# Changing a minibinder against a bacterial UBC core domain-containing protein

The target is a bacterial UBC core domain-containing protein.

Target sequence: MPFFDTPRVRRLKADAEAMKVLKENSTILEYQAHGDPPERYLITLKGKGLLRKTEADPVEVAEVHRVEIRLGIDYPRSRPDLQWLTSIYHPNISAVGAVCLGGYSTNWVPSLGLAELCEMLWDMVRYENYDPKSAYNYSAGRWSETQTQYDFPLDRRNLRDRMTKTVGDNIIRFDSAKAGPAPASPAPARAPLREAPPIVKPPEEDILIIDDNTTPPPRPSGPAFRPPPRPRSADDDILIIE

Starting binder sequence: DLSDLKYDPPIDEAILGNIKRYVDATGDEEAKALYEDALAAYNAGDAVAFYEAKDRFWDLQKSR

Backbone model:
């Protein structure tokens, strides 16, 4: 009876366990999973985010947010694929549900766990983590820089809100997200404090790096986590996508 | 705790809305056909057909 897991299967199982722990420690997150071990997740985040039906409509609070995550066949070497399912008004999530993960869109780090990804998504929903200068939705980007209707973040709970302290750990990096609000942040366009490493992959052209040693199933190139086509102009609301 | 790990395919209006926003934004005729399939499955309560249409939509988006 074979009784060992491939590296991919071990990672998928570790992610599934981390998600169980996350769910137990959150009043915000629910999820459904598919596969054994799971490779596809439907995430629900319950808390304050924003939506806007059209540019003529007011920005409104939305309390339920859903996103699908697919862990492709080359995961964890390839990044997860995400599709935002509910309407959301956020600079870094396009009107058609494409999600910008900041530096992870260009410099995927295989050690980033699925539960940590969900924490990042929650911070996006609640406007703790957003960047108007890298907009996938330019309307939301411009709006976020000048609006006075909301205090960001919209929801002060961290995703692991049943673990409100980390005094046992000598390293507290949850930073100012739990501090008081930033009431006068007309430019909360501070880049997410998540430093994306400035990865410079100078093209080592003519080098075919074909790793056939540890990574199993050779598949046609995994799903590319490429940025969506740049929105033409969020100001125009003309839905012309190339 | 298998109930948390199994794909339980609820027919979810959020998925349907996501497909429609894509169709409205792009005018993609193949995506429109998938939307109509998903909508018909949604109205019929046919979770299998609904999730088949959703998966084909996901693959379509990735190919664009």
């Amino acid at each position: 009876m074979p009784f060992f897991d491939t590296p991919r299967v071990r990672r998928l199982k570790a992610d599934a366990e981390a998600m169980k722990v996350l769910k137990e420690n959150s009043t915000i997150l629910e999820y459904q999973a598919h596969g054994d071990p799971p490779e596809r997740y439907l995430i629900t985040l319950k808390g304050k985010g924003l939506l806007r039906k059209t540019e003529a409509d007011p920005v409104e609070v939305a309390e339920v947010h859903r996103v699908e995550i697919r862990l492709g066949i080359d995961y964890p070497r390839s990044r997860p694929d995400l599709q935002w399912l509910t309407s959301i008004y956020h600079p870094n999530i396009s009107a058609v549900g494409a999600v910008c993960l900041g530096g992870y869109s260009t410099n995927w780090v295989p050690s980033l766990g699925l539960a940590e990804l969900c924490e990042m998504l929650w911070d996006m929903v609640r406007y703790e983590n957003y960047d108007p200068k890298s907009a996938y939705n330019y309307s939301a980007g411009r709006w976020s820089e000048t609006q006075t209707q909301y205090d960001f973040p919209l929801d002060r709970r961290n995703l692991r809100d049943r673990m409100t302290k980390t005094v046992g750990d000598n390293i507290i990096r949850f930073d100012s997200a739990k501090a008081g609000p930033a009431p006068a942040s007309p430019a909360p366009a501070r880049a997410p404090l998540r430093e994306a490493p400035p990865i410079v992959k100078p093209p080592e052209e003519d080098i075919l790096i074909i790793d056939d040693n540890t990574t199993p199933p050779p598949r046609p190139s995994g799903p590319a986590f490429r940025p969506p086509p740049r929105p033409r102009s969020a100001d125009d609301d003309i839905l012309i996508i190339e | 705790d298998l109930s948390d790990l199994k794909y339980d395919p609820p027919i979810d209006e959020a998925i349907l809305g996501n497909i429609k926003r894509y169709v409205d934004a792009t005018g993609d005729e193949e995506a429109k056909a998938l939307y109509e399939d998903a909508l018909a499955a949604y109205n019929a309560g046919d979770a299998v057909a609904f999730y088949e249409a959703k998966d084909r939509f996901w693959d379509l988006q990735k190919s664009r």

All structures and binding outcomes here are predictions, with no measurements behind them.

## Variant 1: D24Q

D24Q leaves predicted affinity about the same, so the starting design stays. Neither aspartate nor glutamine at this position in the binder's helix 1 makes a lasting contact with the target. The pose shifts, adding packing against target T86 and D81 while costing binder R21 its hydrogen bond to target S87, and these effects may cancel.

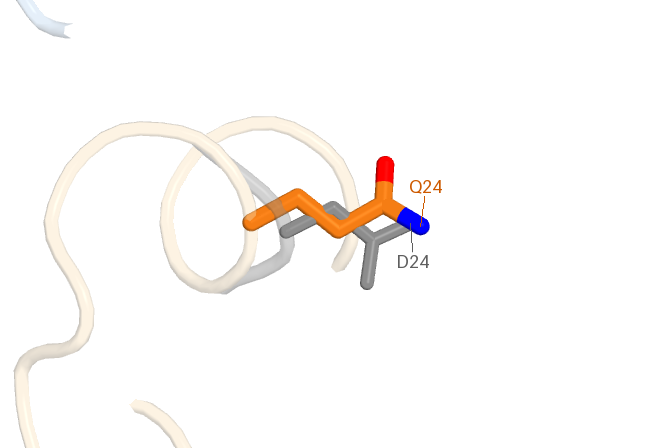
D24Q, with the old side chain gray and the new one orange; target residues, blue in other close-ups, are too distant to draw. Only one of the repeated predictions is pictured each time, with dashes for its possible hydrogen bonds; the text counts only contacts that most of the models share.

## Variant 2: I15K

With I15K, the modelled interaction gets far weaker, and the change is dropped. Binder I15, in helix 1, rests against target L85, whereas the lysine variant cannot be placed reliably. A charged group is probably costly to bury beside a leucine.

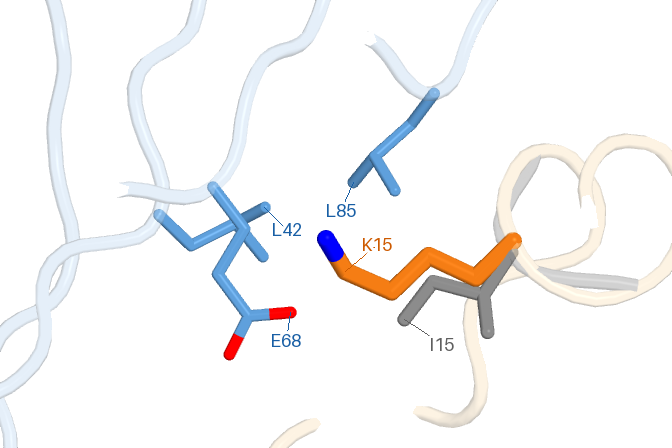
I15K laid onto the earlier pose, with target L42, E68 and L85.

## Variant 3: R21I

R21I is a far poorer predicted binder and is also discarded. From helix 1, binder R21 hydrogen-bonds to target S87 and to the backbone of target L85. An isoleucine side chain can make neither bond, which may be why no dependable binding arrangement emerges.

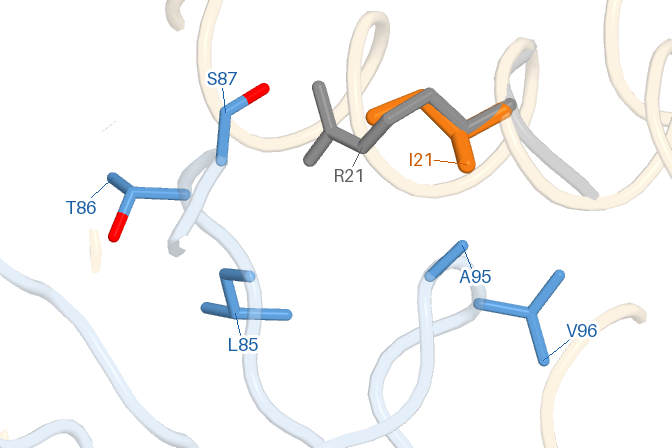
R21I laid onto the earlier pose, with target L85, T86, S87, A95 and V96.

## Variant 4: K54Y

K54Y is predicted to bind far more tightly and becomes the best design so far. In helix 3, binder K54 forms a salt bridge with target E68 but also lies close to the positive charges of target R40 and R70. Tyrosine still engages E68, through a hydrogen bond and packing, and presumably relieves the repulsion.

The pose also adjusts: binder N18 gains a hydrogen bond to the backbone of target V96, and binder W58 and K62 gain contacts with target D81. A salt bridge is best judged together with the other charges around it.

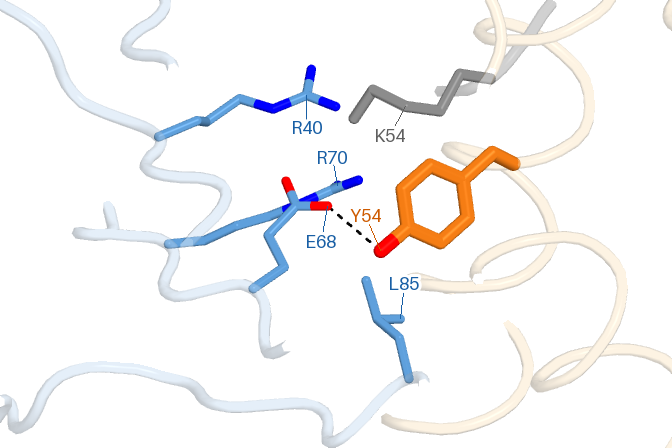
K54Y with target R40, E68, R70 and L85.

## Variant 5: A14F

Predicted affinity is lower with A14F, so alanine stays. In the best design so far, this helix 1 alanine nestles against target R66 and L85. Phenylalanine keeps R66 but trades L85 for T86 in a different pose, suggesting that the ring is too large for the original fit.

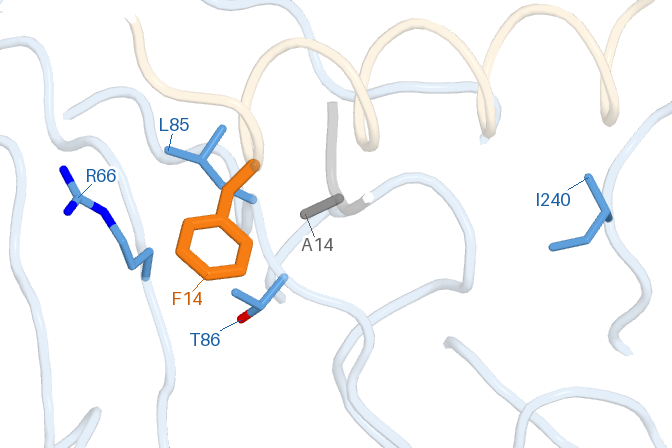
A14F with target R66, L85, T86 and I240.

## Variant 6: D55F

D55F makes the modelled interaction much weaker and is rejected. Binder D55, in helix 3, forms salt bridges with target R40 and R70. With phenylalanine, the binder has no well-defined position on the target, probably because those arginines lose their negative partner.

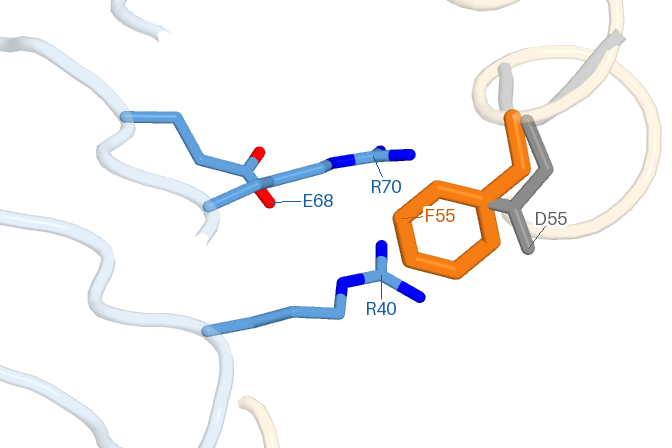
D55F laid onto the earlier pose, with target R40, E68 and R70.

## Variant 7: V23D

V23D is predicted to bind more weakly and is not kept. Neither residue at this helix 1 position holds a contact with the target, but the pose shifts and binder W58 loses its hydrogen bond to target D81. Aspartate is a poor helix former, so an indirect effect through the binder's fold is possible.

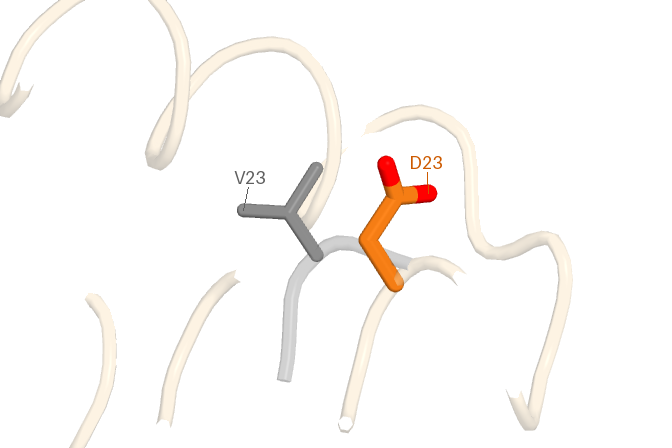
V23D, with no target residue near enough to draw.

## Variant 8: W58R

W58R is a better predicted binder and joins K54Y in the best design so far. Binder W58, in helix 3, lies across target E68, R70, D81, L82 and Q83 and hydrogen-bonds to D81. Arginine forms salt bridges with E68 and D81 while still lying against R70 and Q83. Pairing with these acids appears to outweigh both the loss of the ring and the nearby positive charge of R70.

In the shifted pose, binder R21 touches target S87 instead of hydrogen-bonding to it, and binder K62 loses its packing against target D81.

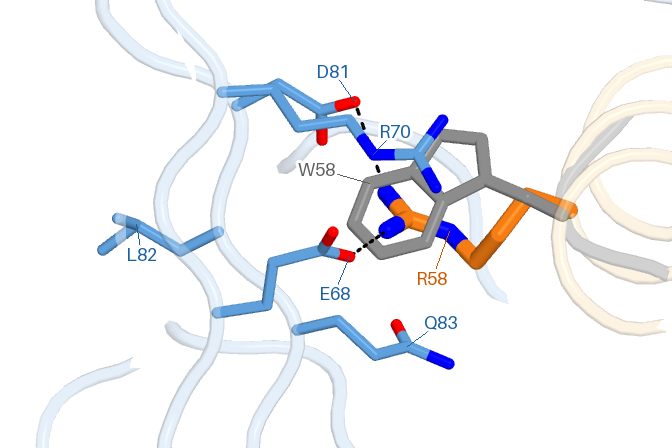
W58R, the old binder laid onto the new pose, with target E68, R70, D81, L82 and Q83.

## Variant 9: Y7F

In predicted binding, Y7F scores below the best design so far, and tyrosine is retained. This binder loop residue meets target A33 and H34 in the starting design, but by now it has no persistent contact, and neither does phenylalanine. The pose shifts, yet the contacts do not explain the loss.

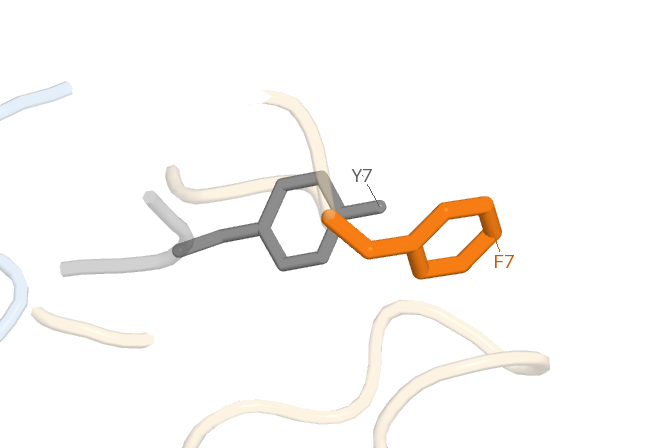
Y7F, the old binder laid onto the new pose, with no target residue close enough to show.

## Variant 10: A25E

A25E lowers predicted affinity and is set aside. Binder A25, in helix 1, only grazes target V96, while glutamate presses against both A95 and V96 in a shifted pose. The added contact puts a charge against nonpolar side chains, which probably costs more in lost hydration than it returns.

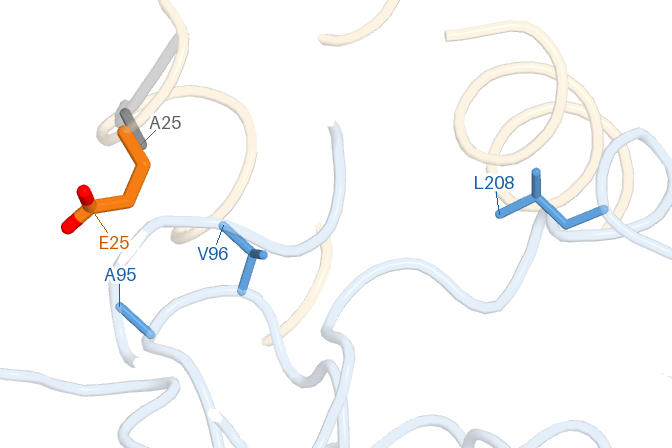
A25E with target A95, V96 and L208.

## Variant 11: T26I

The modelled interaction gets weaker with T26I, so threonine remains. Binder T26, in helix 1, has no stable target contact, and isoleucine merely brushes target R226. The pose moves and brings binder P9 against target H34, but none of this accounts for the decline.

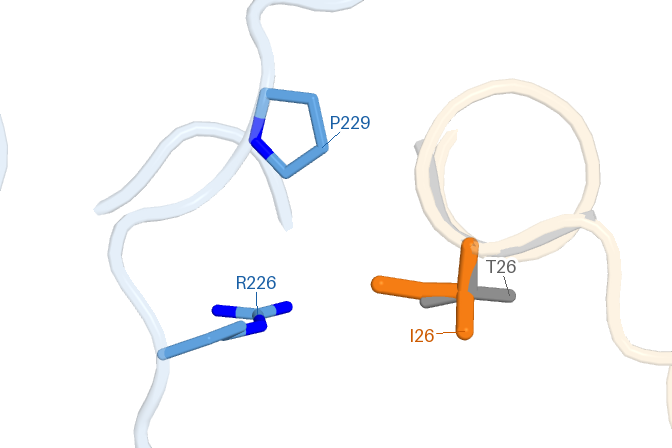
T26I, the old binder laid onto the new pose, with target R226 and P229.

## Variant 12: L2F

L2F is predicted to bind about as well as the best design so far and is not adopted. Although the pose shifts, leucine and phenylalanine in this binder loop both just skim target R40, consistent with a peripheral position.

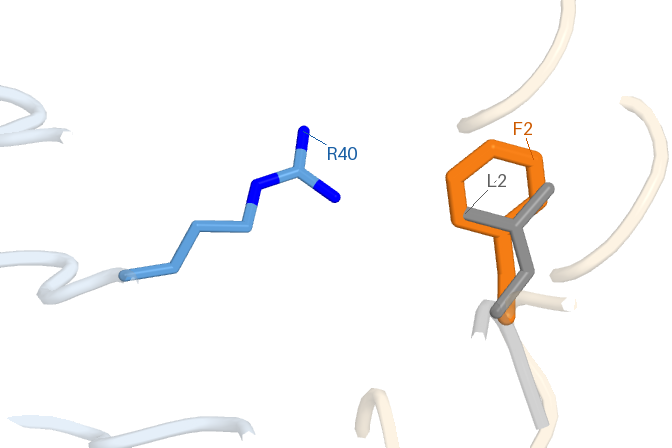
L2F, the old binder laid onto the new pose, with target R40.

## Variant 13: Y54K

Y54K, a return to the starting residue, is predicted to bind far more weakly, and tyrosine stays. The change removes the side chain that hydrogen-bonds to and leans on target E68, and no reliable pose is found. Lysine does allow a pose in the starting design, but binder R58 is now present, and together they may bring too much positive charge near target R70.

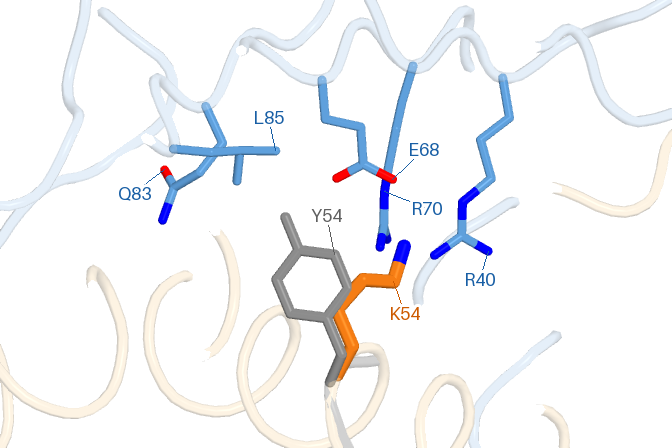
Y54K laid onto the earlier pose, with target R40, E68, R70, Q83 and L85.

## Variant 14: A14R

Predicted affinity is much lower for A14R, which is discarded. Binder A14 fits against target R66 and L85, while the arginine variant finds no convincing placement. As with phenylalanine, size is a likely problem, and repulsion from R66 may compound it.

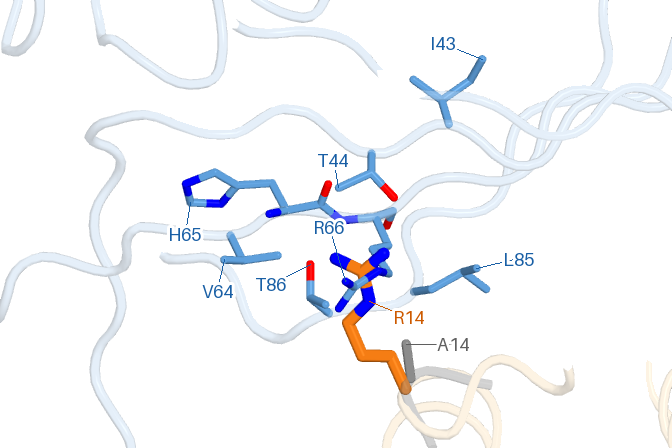
A14R laid onto the earlier pose, with target residues including R66, L85 and T86.

## Variant 15: I15V

I15V is a far poorer predicted binder, so isoleucine is kept. Both residues touch target L85, though the pose shifts with valine. The contacts alone do not explain so large a loss, but a side chain shorter by one carbon may fill the space less snugly.

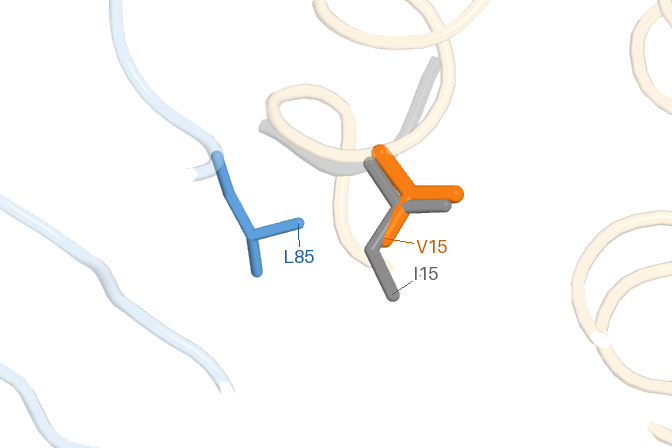
I15V with target L85.

## Variant 16: D12L

With D12L, the modelled interaction gets stronger, and the change is carried forward alongside K54Y+W58R. Binder D12, in helix 1, forms a salt bridge with target R66 in the starting design, but at this stage neither it nor leucine keeps hold of the target. The pose shifts, and the contacts leave the gain unexplained. Leucine's greater preference for helices is one possible contribution.

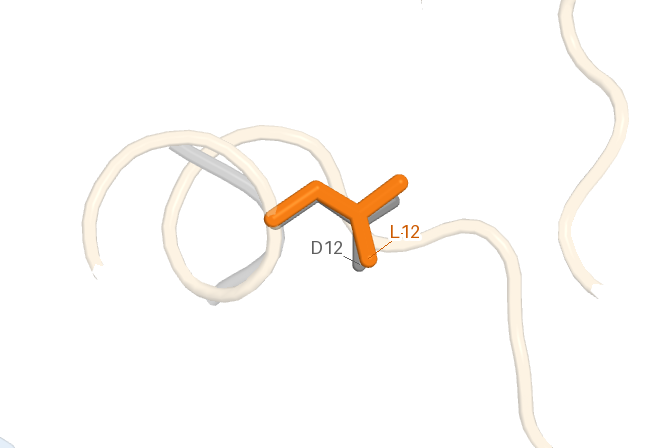
D12L, with no target residue within drawing range.

## Variant 17: I15W

I15W is predicted to bind much more weakly and is dropped. Where binder I15 sits against target L85, tryptophan leaves the complex without a trustworthy pose. Since lysine, valine and tryptophan all fare badly, this position seems to need both nonpolar character and a close match in size.

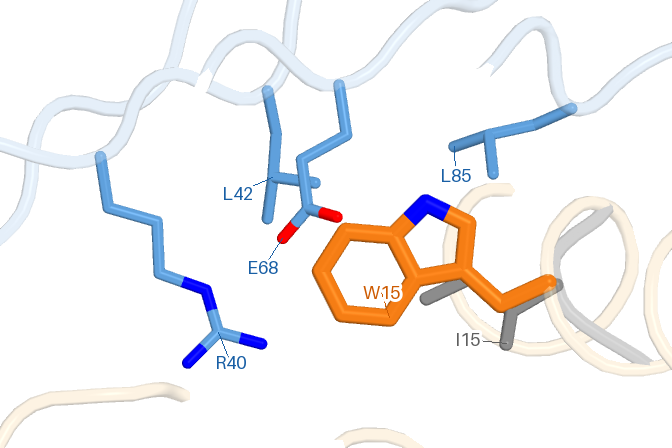
I15W laid onto the earlier pose, with target R40, L42, E68 and L85.

## The final design and what the target favors

The best design overall is D12L+K54Y+W58R, which is predicted to bind far more tightly than the starting design, with a confidently modelled interface.

Final binder sequence: DLSDLKYDPPILEAILGNIKRYVDATGDEEAKALYEDALAAYNAGDAVAFYEAYDRFRDLQKSR

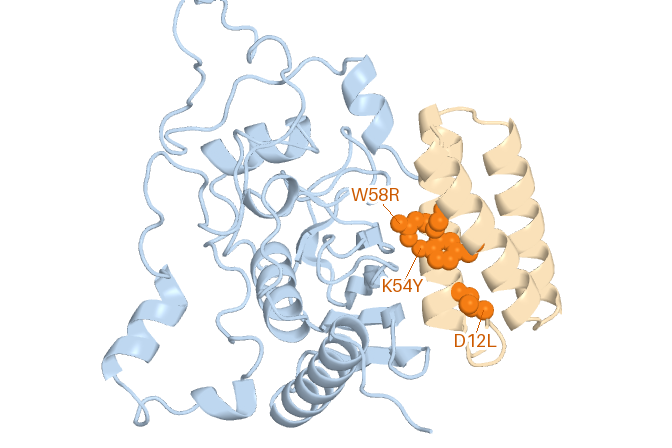
The final complex, with the target pale blue, the binder pale orange and the side chains changed by D12L+K54Y+W58R as orange spheres.

The predictions favor a binder whose helix 3 matches the mixed charges on the target's strands. That means an acid at position 55 for target R40 and R70, a neutral hydrogen-bonding tyrosine at 54 for target E68, and an arginine at 58 reaching target E68 and D81. Binder Q61 and K62 add polar contacts with target Q83 and D81, though no variant tests them.

On helix 1, the predictions favor a close fit around target L85: a small residue at 14, isoleucine at 15, and a hydrogen-bond donor such as arginine at 21. Binder N18, also untested, hydrogen-bonds to target Q83 and the backbones of target W84 and V96. Leucine is preferred to aspartate at binder position 12, for no evident contact reason.

The models disfavor bulk at binder position 14, a charged, smaller or much larger residue at 15, lysine at 54, and nonpolar replacements for R21 or D55. They also disfavor acids at 23 and 25, as well as Y7F and T26I, so positions with little direct contact cannot be assumed free to change.